Refining a Nanobody Against a BLUF Domain-Containing Protein

The target is a BLUF domain-containing protein: MSLFRIVYVSDAVGDAGVGLLPLIDIIGASDRNNRRDHVTGVLMRHDGRFFQAIEGARVDLDRLLGRLRADRRHTNIRILADLVIDQRLFPGWAMAQMDASPGLERLLSEGLDHPSASASADRIVSEASRSLAAVS

The starting nanobody, numbered sequentially along its chain: QVQLQESGGGLVQAGGSLRLSCKASGITISSYRMTWYRQAPGKERELVALIYNPNITETVDSVKGRFTISRDNVQNTVYLEMNNLKPEDTAVYYCNAYDYDTGEDYWGQGTQVTVSS

Backbone model:
Amino acid sequence: MSLFRIVYVSDAVGDAGVGLLPLIDIIGASDRNNRRDHVTGVLMRHDGRFFQAIEGARVDLDRLLGRLRADRRHTNIRILADLVIDQRLFPGWAMAQMDASPGLERLLSEGLDHPSASASADRIVSEASRSLAAVS
Amino acid sequence: QVQLQESGGGLVQAGGSLRLSCKASGITISSYRMTWYRQAPGKERELVALIYNPNITETVDSVKGRFTISRDNVQNTVYLEMNNLKPEDTAVYYCNAYDYDTGEDYWGQGTQVTVSS
């Protein structure tokens, strides 16, 4: 089976952009569901937006995207990448949560609504992968 | 039917310790956000500590360093270990399970903790 990575950005709705419990509940549900579906990934919340990378089999990612589009805690989902991959960048992480590093804050706030958004997404994903590898 | 049953409350002197238990049935606690709340007379119910997947905990500042939430997924039981208890910790303590899929909360009946000076 081929592996895929989907990367998206979305706008958080209401308290989901700042509240501790909404973030906890997103992470908890994602970890549970992703372990079931063999999905790995990373989630960042910054400046009222969610940035997420998810990795897995096509059918599992498409089903997950369906749930994400129905989730009322965010809106305006923009797909930044949908790639065939040889190996996961987030092995062992059903859903890692990270804060934006100082070097990524501008990319998360400004760089994702522009024609160069896929290059910005690649930088963010690569830096997140390196950071999580150093911790694991 | 989801049922949460708290136990371990009681009367204790200030500086003492108690361990609360919340035995769950009808759910698998590892799939839920599990939370201890408390409610003192005349006050609103307030969050004390929570635990969720994979095994991340949060504790409010007023009890940080004194209270610890944990769970035993085999016994399907959540614990709140309370140390260095103070009179202001006197309350009914409630176990809560949050269903990520439906947004529904399940509540236990509560256990009384009374801390005398």

Every structure here is a computed model, and every verdict on binding is a prediction drawn from it, not a measurement.

What happens if we make E58W in CDR2 and D99N in CDR3? The mutant ranks worse than the start, which remains the working design. Binder E58 only grazes target I24, whereas tryptophan rests against target L20; position 99 makes no lasting contact either way. The pose also shifts, trading several contacts for others, so neither mutation can be blamed alone.

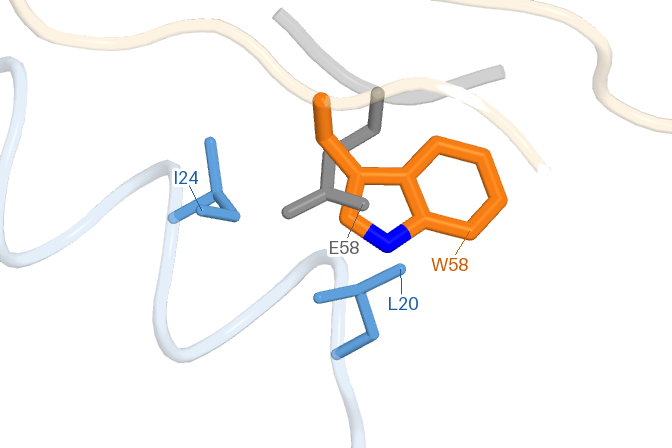
E58W near target L20 and I24, with the old side chain gray, the new one orange and target residues blue. The close-ups each come from a single predicted structure, whose polar contacts are dashed; the discussion ignores those that don't recur across predictions.

Suppose E58W comes with S31N, N53Y and I56R instead? This mutant is predicted to bind better, and all four mutations enter the working design. In CDR2, Y53 extends the asparagine's contacts with target G28 and D31 to R32 and R35. Where isoleucine had no steady partner, R56 lies against target I27, forms a salt bridge with D31 and hydrogen-bonds to the M95 backbone. W58 again meets target L20, while position 31 in CDR1 still just brushes R32. Arginine's long stem and charged tip seem well suited here, though the credit belongs to the group.

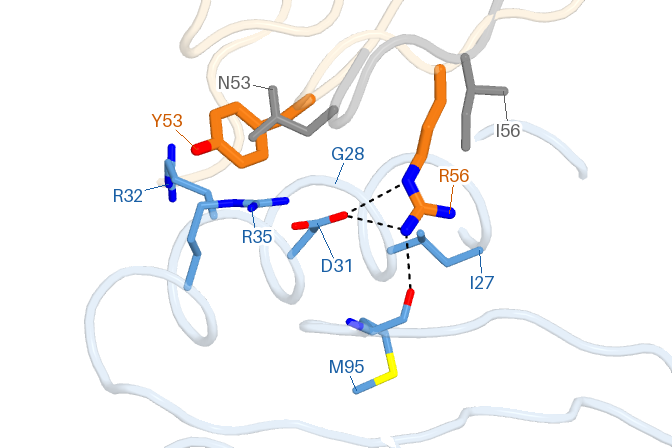
N53Y and I56R with target I27, G28, D31, R32, R35 and M95.

How do N31K, Y53W, P54I and Y98F fare together? They rank far worse. The nanobody adopts a different pose: position 53 leaves its helical patch and skims target I79, F98 in CDR3 exchanges target D25 for D62 and L65, and positions 31 and 54 lose their faint contacts.

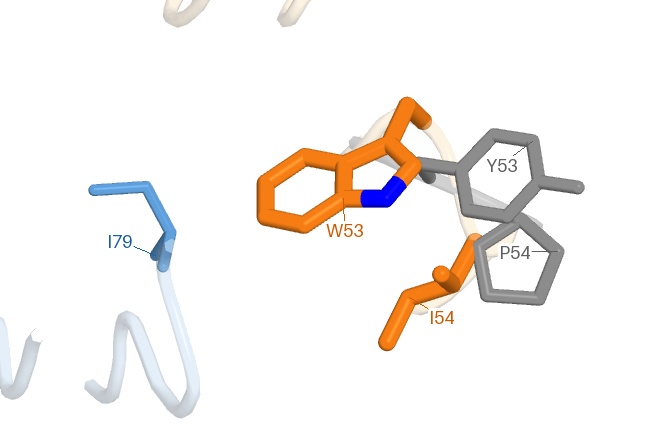
Y53W and P54I near target I79, with the old binder overlaid on the new pose.

Can a smaller hydrophobic residue serve, as in W58I? Predicted binding is worse, so tryptophan stays. Isoleucine keeps target L20 and even adds I24, so the contacts alone don't explain this. Perhaps the broad ring covers the hydrophobic surface more effectively.

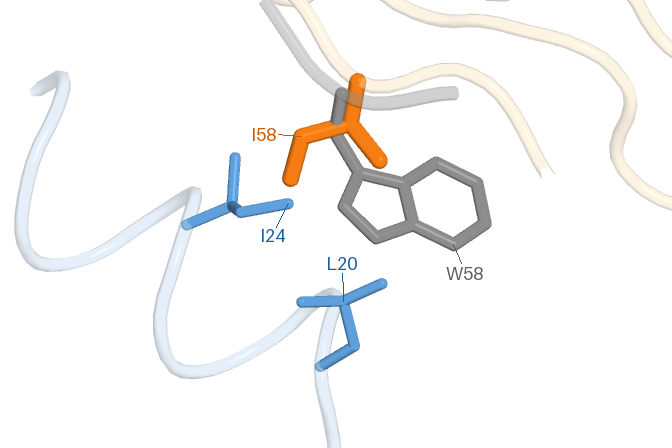
W58I beside target L20 and I24.

And if we remove another ring, with Y53T? The ranking is about the same, and the working design keeps tyrosine. Threonine still touches target G28, D31 and R32, giving up only R35. That suggests neither the ring nor its reach to R35 is essential.

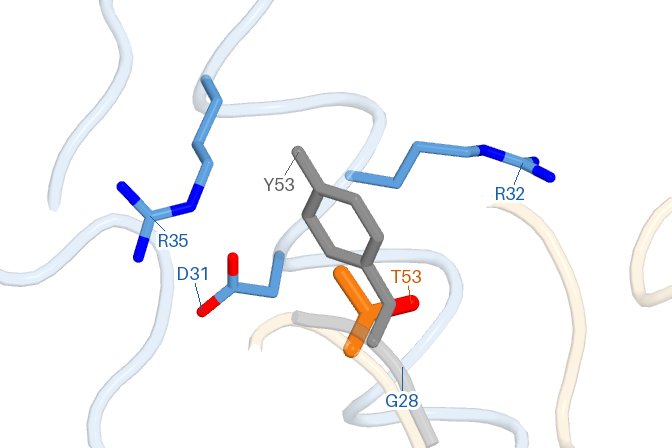
Y53T against target G28, D31, R32 and R35.

What about R33S in CDR1 together with Y53R? The pair ranks far worse, and the model cannot place the nanobody with confidence. Serine is too short and uncharged to reproduce binder R33's packing on target L21 and salt bridge to D25. Arginine at 53 might also be repelled by target R32 and R35.

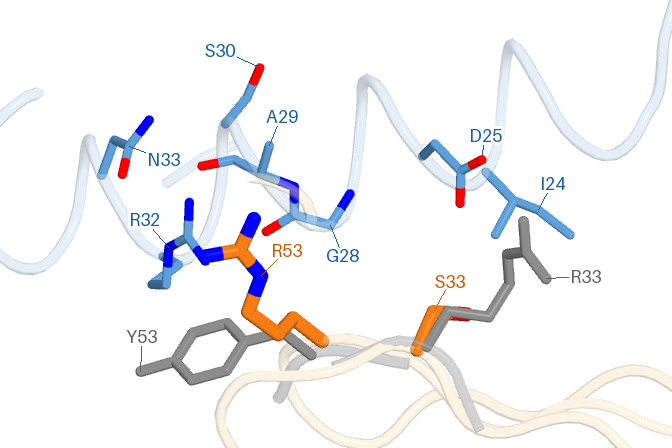
Y53R and R33S, overlaid on the earlier pose, near target residues including I24, D25 and R32.

Is there room for the larger rings of P54Y and Y100W? Binding is predicted to be far worse, with no reliable pose. Binder P54 had lightly touched target D31 and R35, and Y100 in CDR3 lay along D25, G28, A29 and R32. Crowding is plausible, as is a changed loop shape without proline.

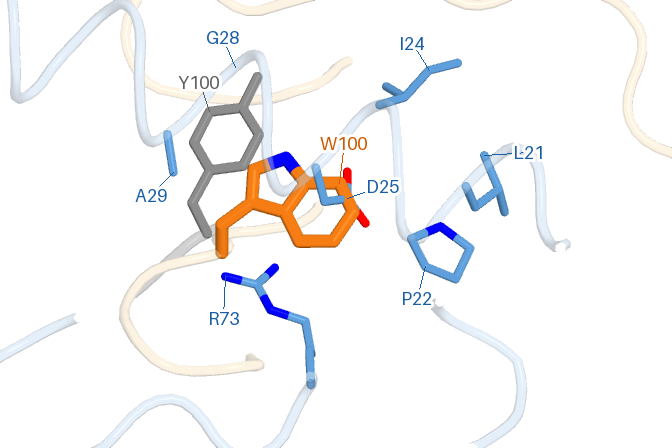
Y100W, overlaid on the earlier pose, near target residues including D25, G28 and A29.

Where do N31S and D101T take us? To a far worse ranking. Binder position 31 gains a backbone hydrogen bond to target R32, but threonine in CDR3 loses D101's salt bridge to that same arginine. The pose shifts, and binder Y100 leaves target G28 and A29. The lost charge pair is the likelier cause.

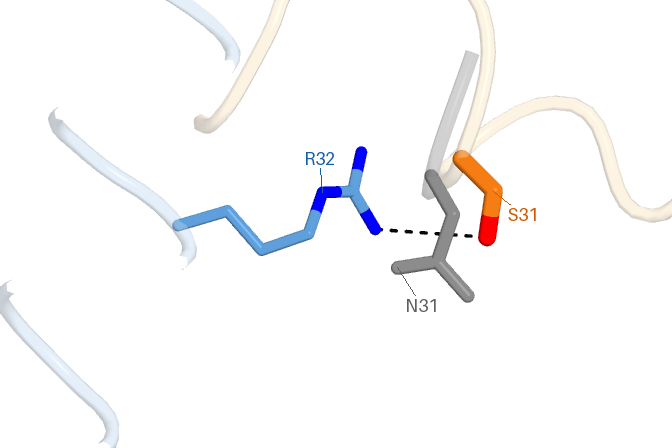
N31S beside target R32.

Does trimming one carbon with L50V in CDR2 matter? The mutant ranks better, and V50 joins the working design. Both leucine and valine sit against target I24, so no new partner explains the gain. The shorter side chain may simply fit more comfortably.

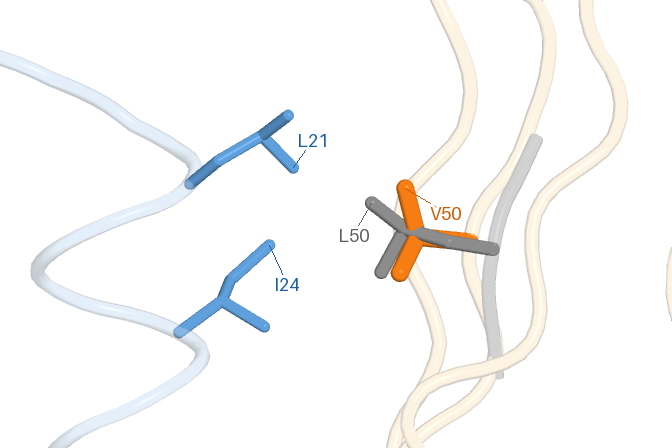
L50V near target L21 and I24.

Now what of Y52L, Y53W, Y100L and D101Y? Together they are predicted to bind far worse. Binder L52 keeps target I24 but loses I27, W53 rests only on R35, and L100 loses A29. Y101 contacts target A29 and R32 and hydrogen-bonds to N33, but the salt bridge is gone, as is binder Y98's contact with D25. Extra hydrophobic contacts from binder L47 and W58 apparently cannot compensate.

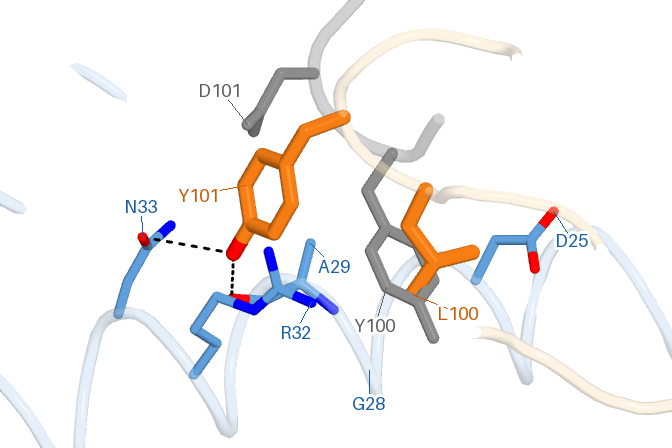
Y100L and D101Y with target D25, G28, A29, R32 and N33.

What follows from N31G, R33K, Y52S and Y53L? The ranking is far worse, and the nanobody docks differently. Binder K33 pairs with target D47 and E105 instead of D25. S52 and L53 leave the helix for target S109, only faintly, and E110, while G31 has no steady partner. Keeping a positive charge at 33 does not preserve the pose amid these changes.

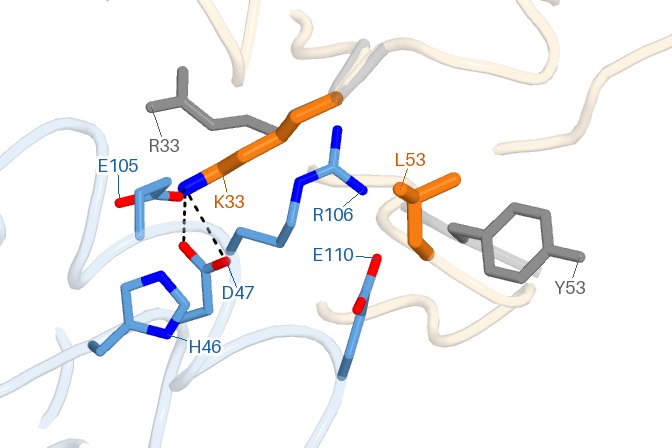
Y53L and R33K near target D47, E105 and E110, with the old binder overlaid on the new pose.

Would N31V, Y53S, R56Y and D101K help or hurt? This mutant ranks far worse and yields no trustworthy pose. It removes the charges that pair binder R56 with target D31 and binder D101 with target R32, and the lysine could repel that arginine. These losses seem more serious than shrinking position 53, where threonine is tolerated.

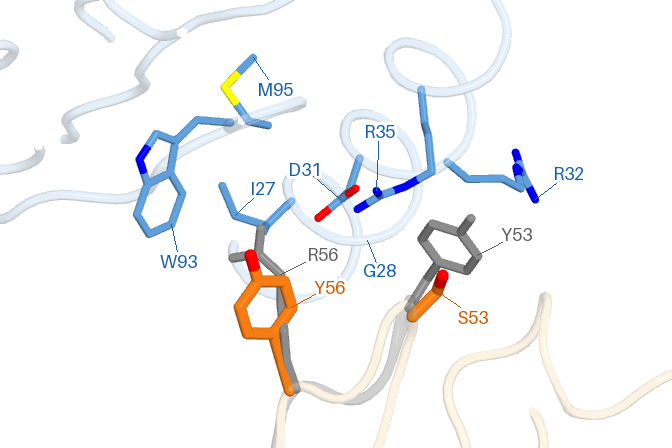
Y53S and R56Y, overlaid on the earlier pose, near target residues including D31, R32 and M95.

How about S30D in CDR1 with Y52F in CDR2? Predicted binding is worse. Binder position 30 has no steady contact before or after, and phenylalanine lies on target I24 and I27 just as tyrosine does. The lost hydroxyl may matter, but the contacts leave the cause open.

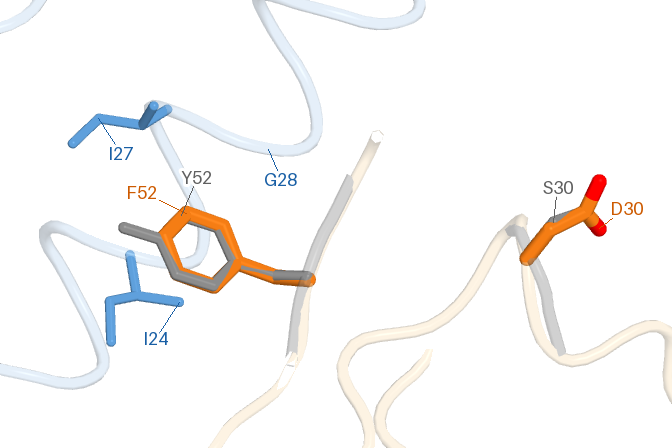
Y52F and S30D, with target I24, I27 and G28.

What if Y52Q is paired with Y53W? The result ranks far worse. Glutamine keeps target I24 and hydrogen-bonds to the I24 and G28 backbones, but loses I27. Tryptophan touches target D31 and R35 instead of G28, D31 and R32, and binder P54 loses D31. New hydrogen bonds seem a poor exchange for the original packing.

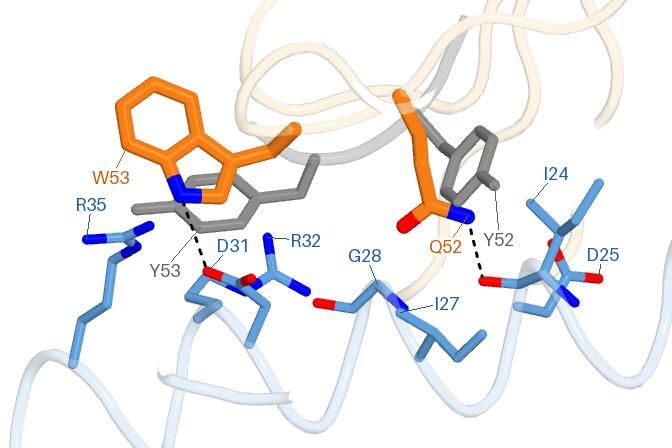
Y52Q and Y53W with target residues including I24, I27, G28, D31 and R35.

What do we expect from V50L with Y100D? The model predicts far worse binding. The pose shifts, and binder L50 leaves target I24 and merely grazes L21. D100 trades target D25, G28 and A29 for glancing contacts with S30, N33 and R67, and binder Y98 loses D25. Leucine already ranks below valine, and repulsion between D100 and target D25 may add to the cost.

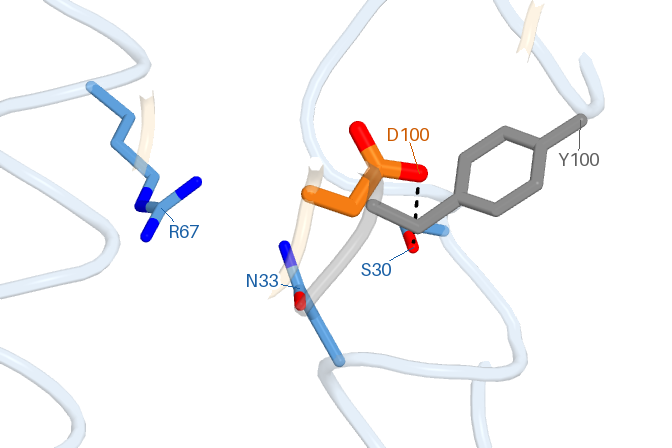
Y100D near target S30, N33 and R67, with the old binder overlaid on the new pose.

How do S30D and D99N behave in each other's company? They rank better, and both enter the working design. Binder D30 now forms a salt bridge and a backbone hydrogen bond with target R32, while position 99 still has no steady partner. Binder Y100 gains target R73 but loses G28 and A29, and Y53 loses G28. The new charge pair plausibly helps, yet each mutation has appeared in a losing mutant, so context seems to matter.

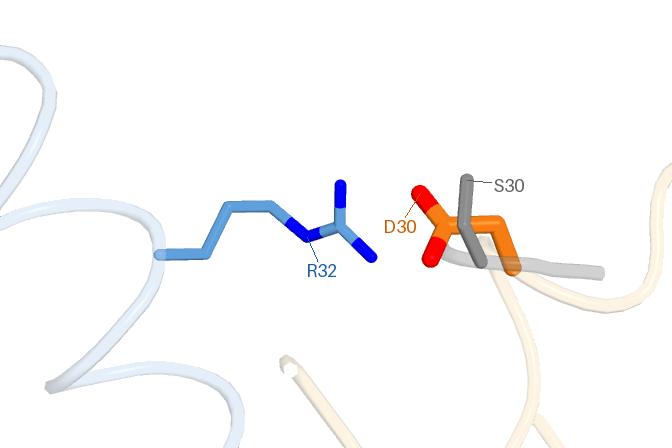
S30D beside target R32.

Can the interface accommodate V50T, Y52L, R56L and Y98W? The combination ranks far worse, with no dependable pose. It puts a polar group where valine met target I24, removes the ring over I24 and I27, and enlarges the residue beside D25. Leucine also cannot supply binder R56's salt bridge or hydrogen bond. Any of these could contribute.

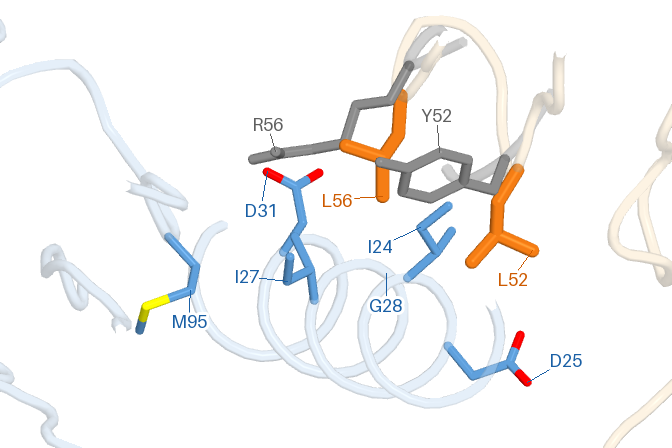
Y52L and R56L with target residues including I24, I27, D31 and M95.

And what comes of Y52V, Y53D, W58K and Y100F? Predicted binding is far worse, and the placement is again uncertain. The mutations remove aromatic cover from target L20, I24 and I27, put an acid where tyrosine met target D31, and drop a hydroxyl from the ring contacting D25 and R73. Their effects cannot be separated.

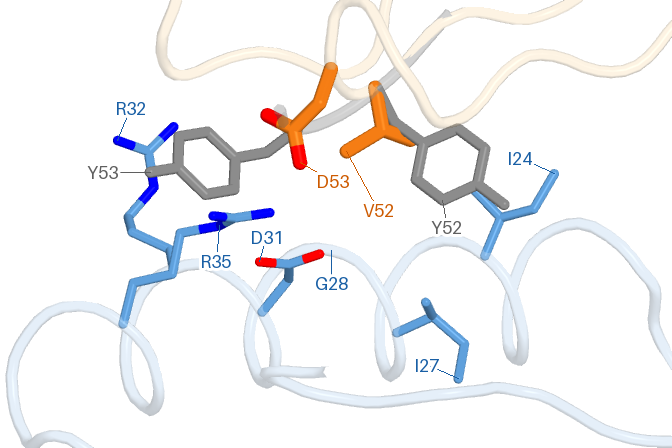
Y53D and Y52V, overlaid on the earlier pose, near target residues including I24, I27 and D31.

The best design overall carries S30D, S31N, L50V, N53Y, I56R, E58W and D99N. It ranks far better than the start, and its interface is modelled with confidence: QVQLQESGGGLVQAGGSLRLSCKASGITIDNYRMTWYRQAPGKERELVAVIYYPNRTWTVDSVKGRFTISRDNVQNTVYLEMNNLKPEDTAVYYCNAYNYDTGEDYWGQGTQVTVSS

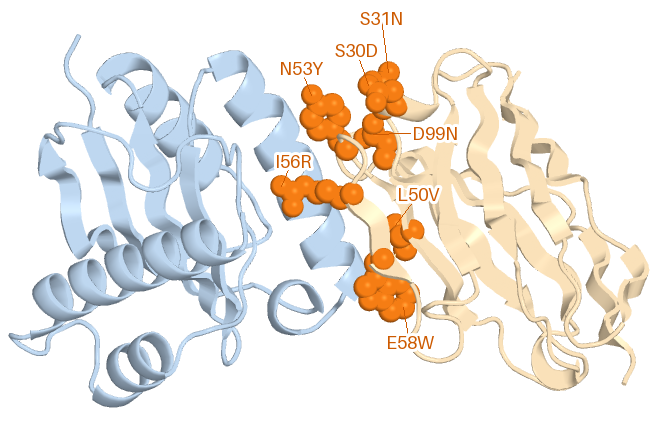
The final complex, with the target pale blue, the binder pale orange and side chains that differ from the start as orange spheres.

So what does this target want? The predictions favor hydrophobic cover for its helical L20, L21, I24 and I27: tryptophan at binder position 58, compact valine at 50 and tyrosine at 52, alongside framework L47. They also favor complementary charges, with binder R33 facing target D25, R56 facing D31 while reaching the M95 backbone, and D30 facing R32. Binder D101 is worth keeping too: it pairs with R32 in earlier models, though not among the final contacts, and every mutant replacing it ranks far worse.

Tyrosines at binder positions 98 and 100 lie against target D25, with Y100 also reaching R73, and P54 rests on D31. Position 53 accepts tyrosine or threonine, whereas every mutant with tryptophan or a charge there ranks far worse. Much of this evidence comes from combined mutations, but the predictions argue against breaking salt bridges, replacing the rings at 52, 58, 98 and 100, or assuming that an added contact makes a better design.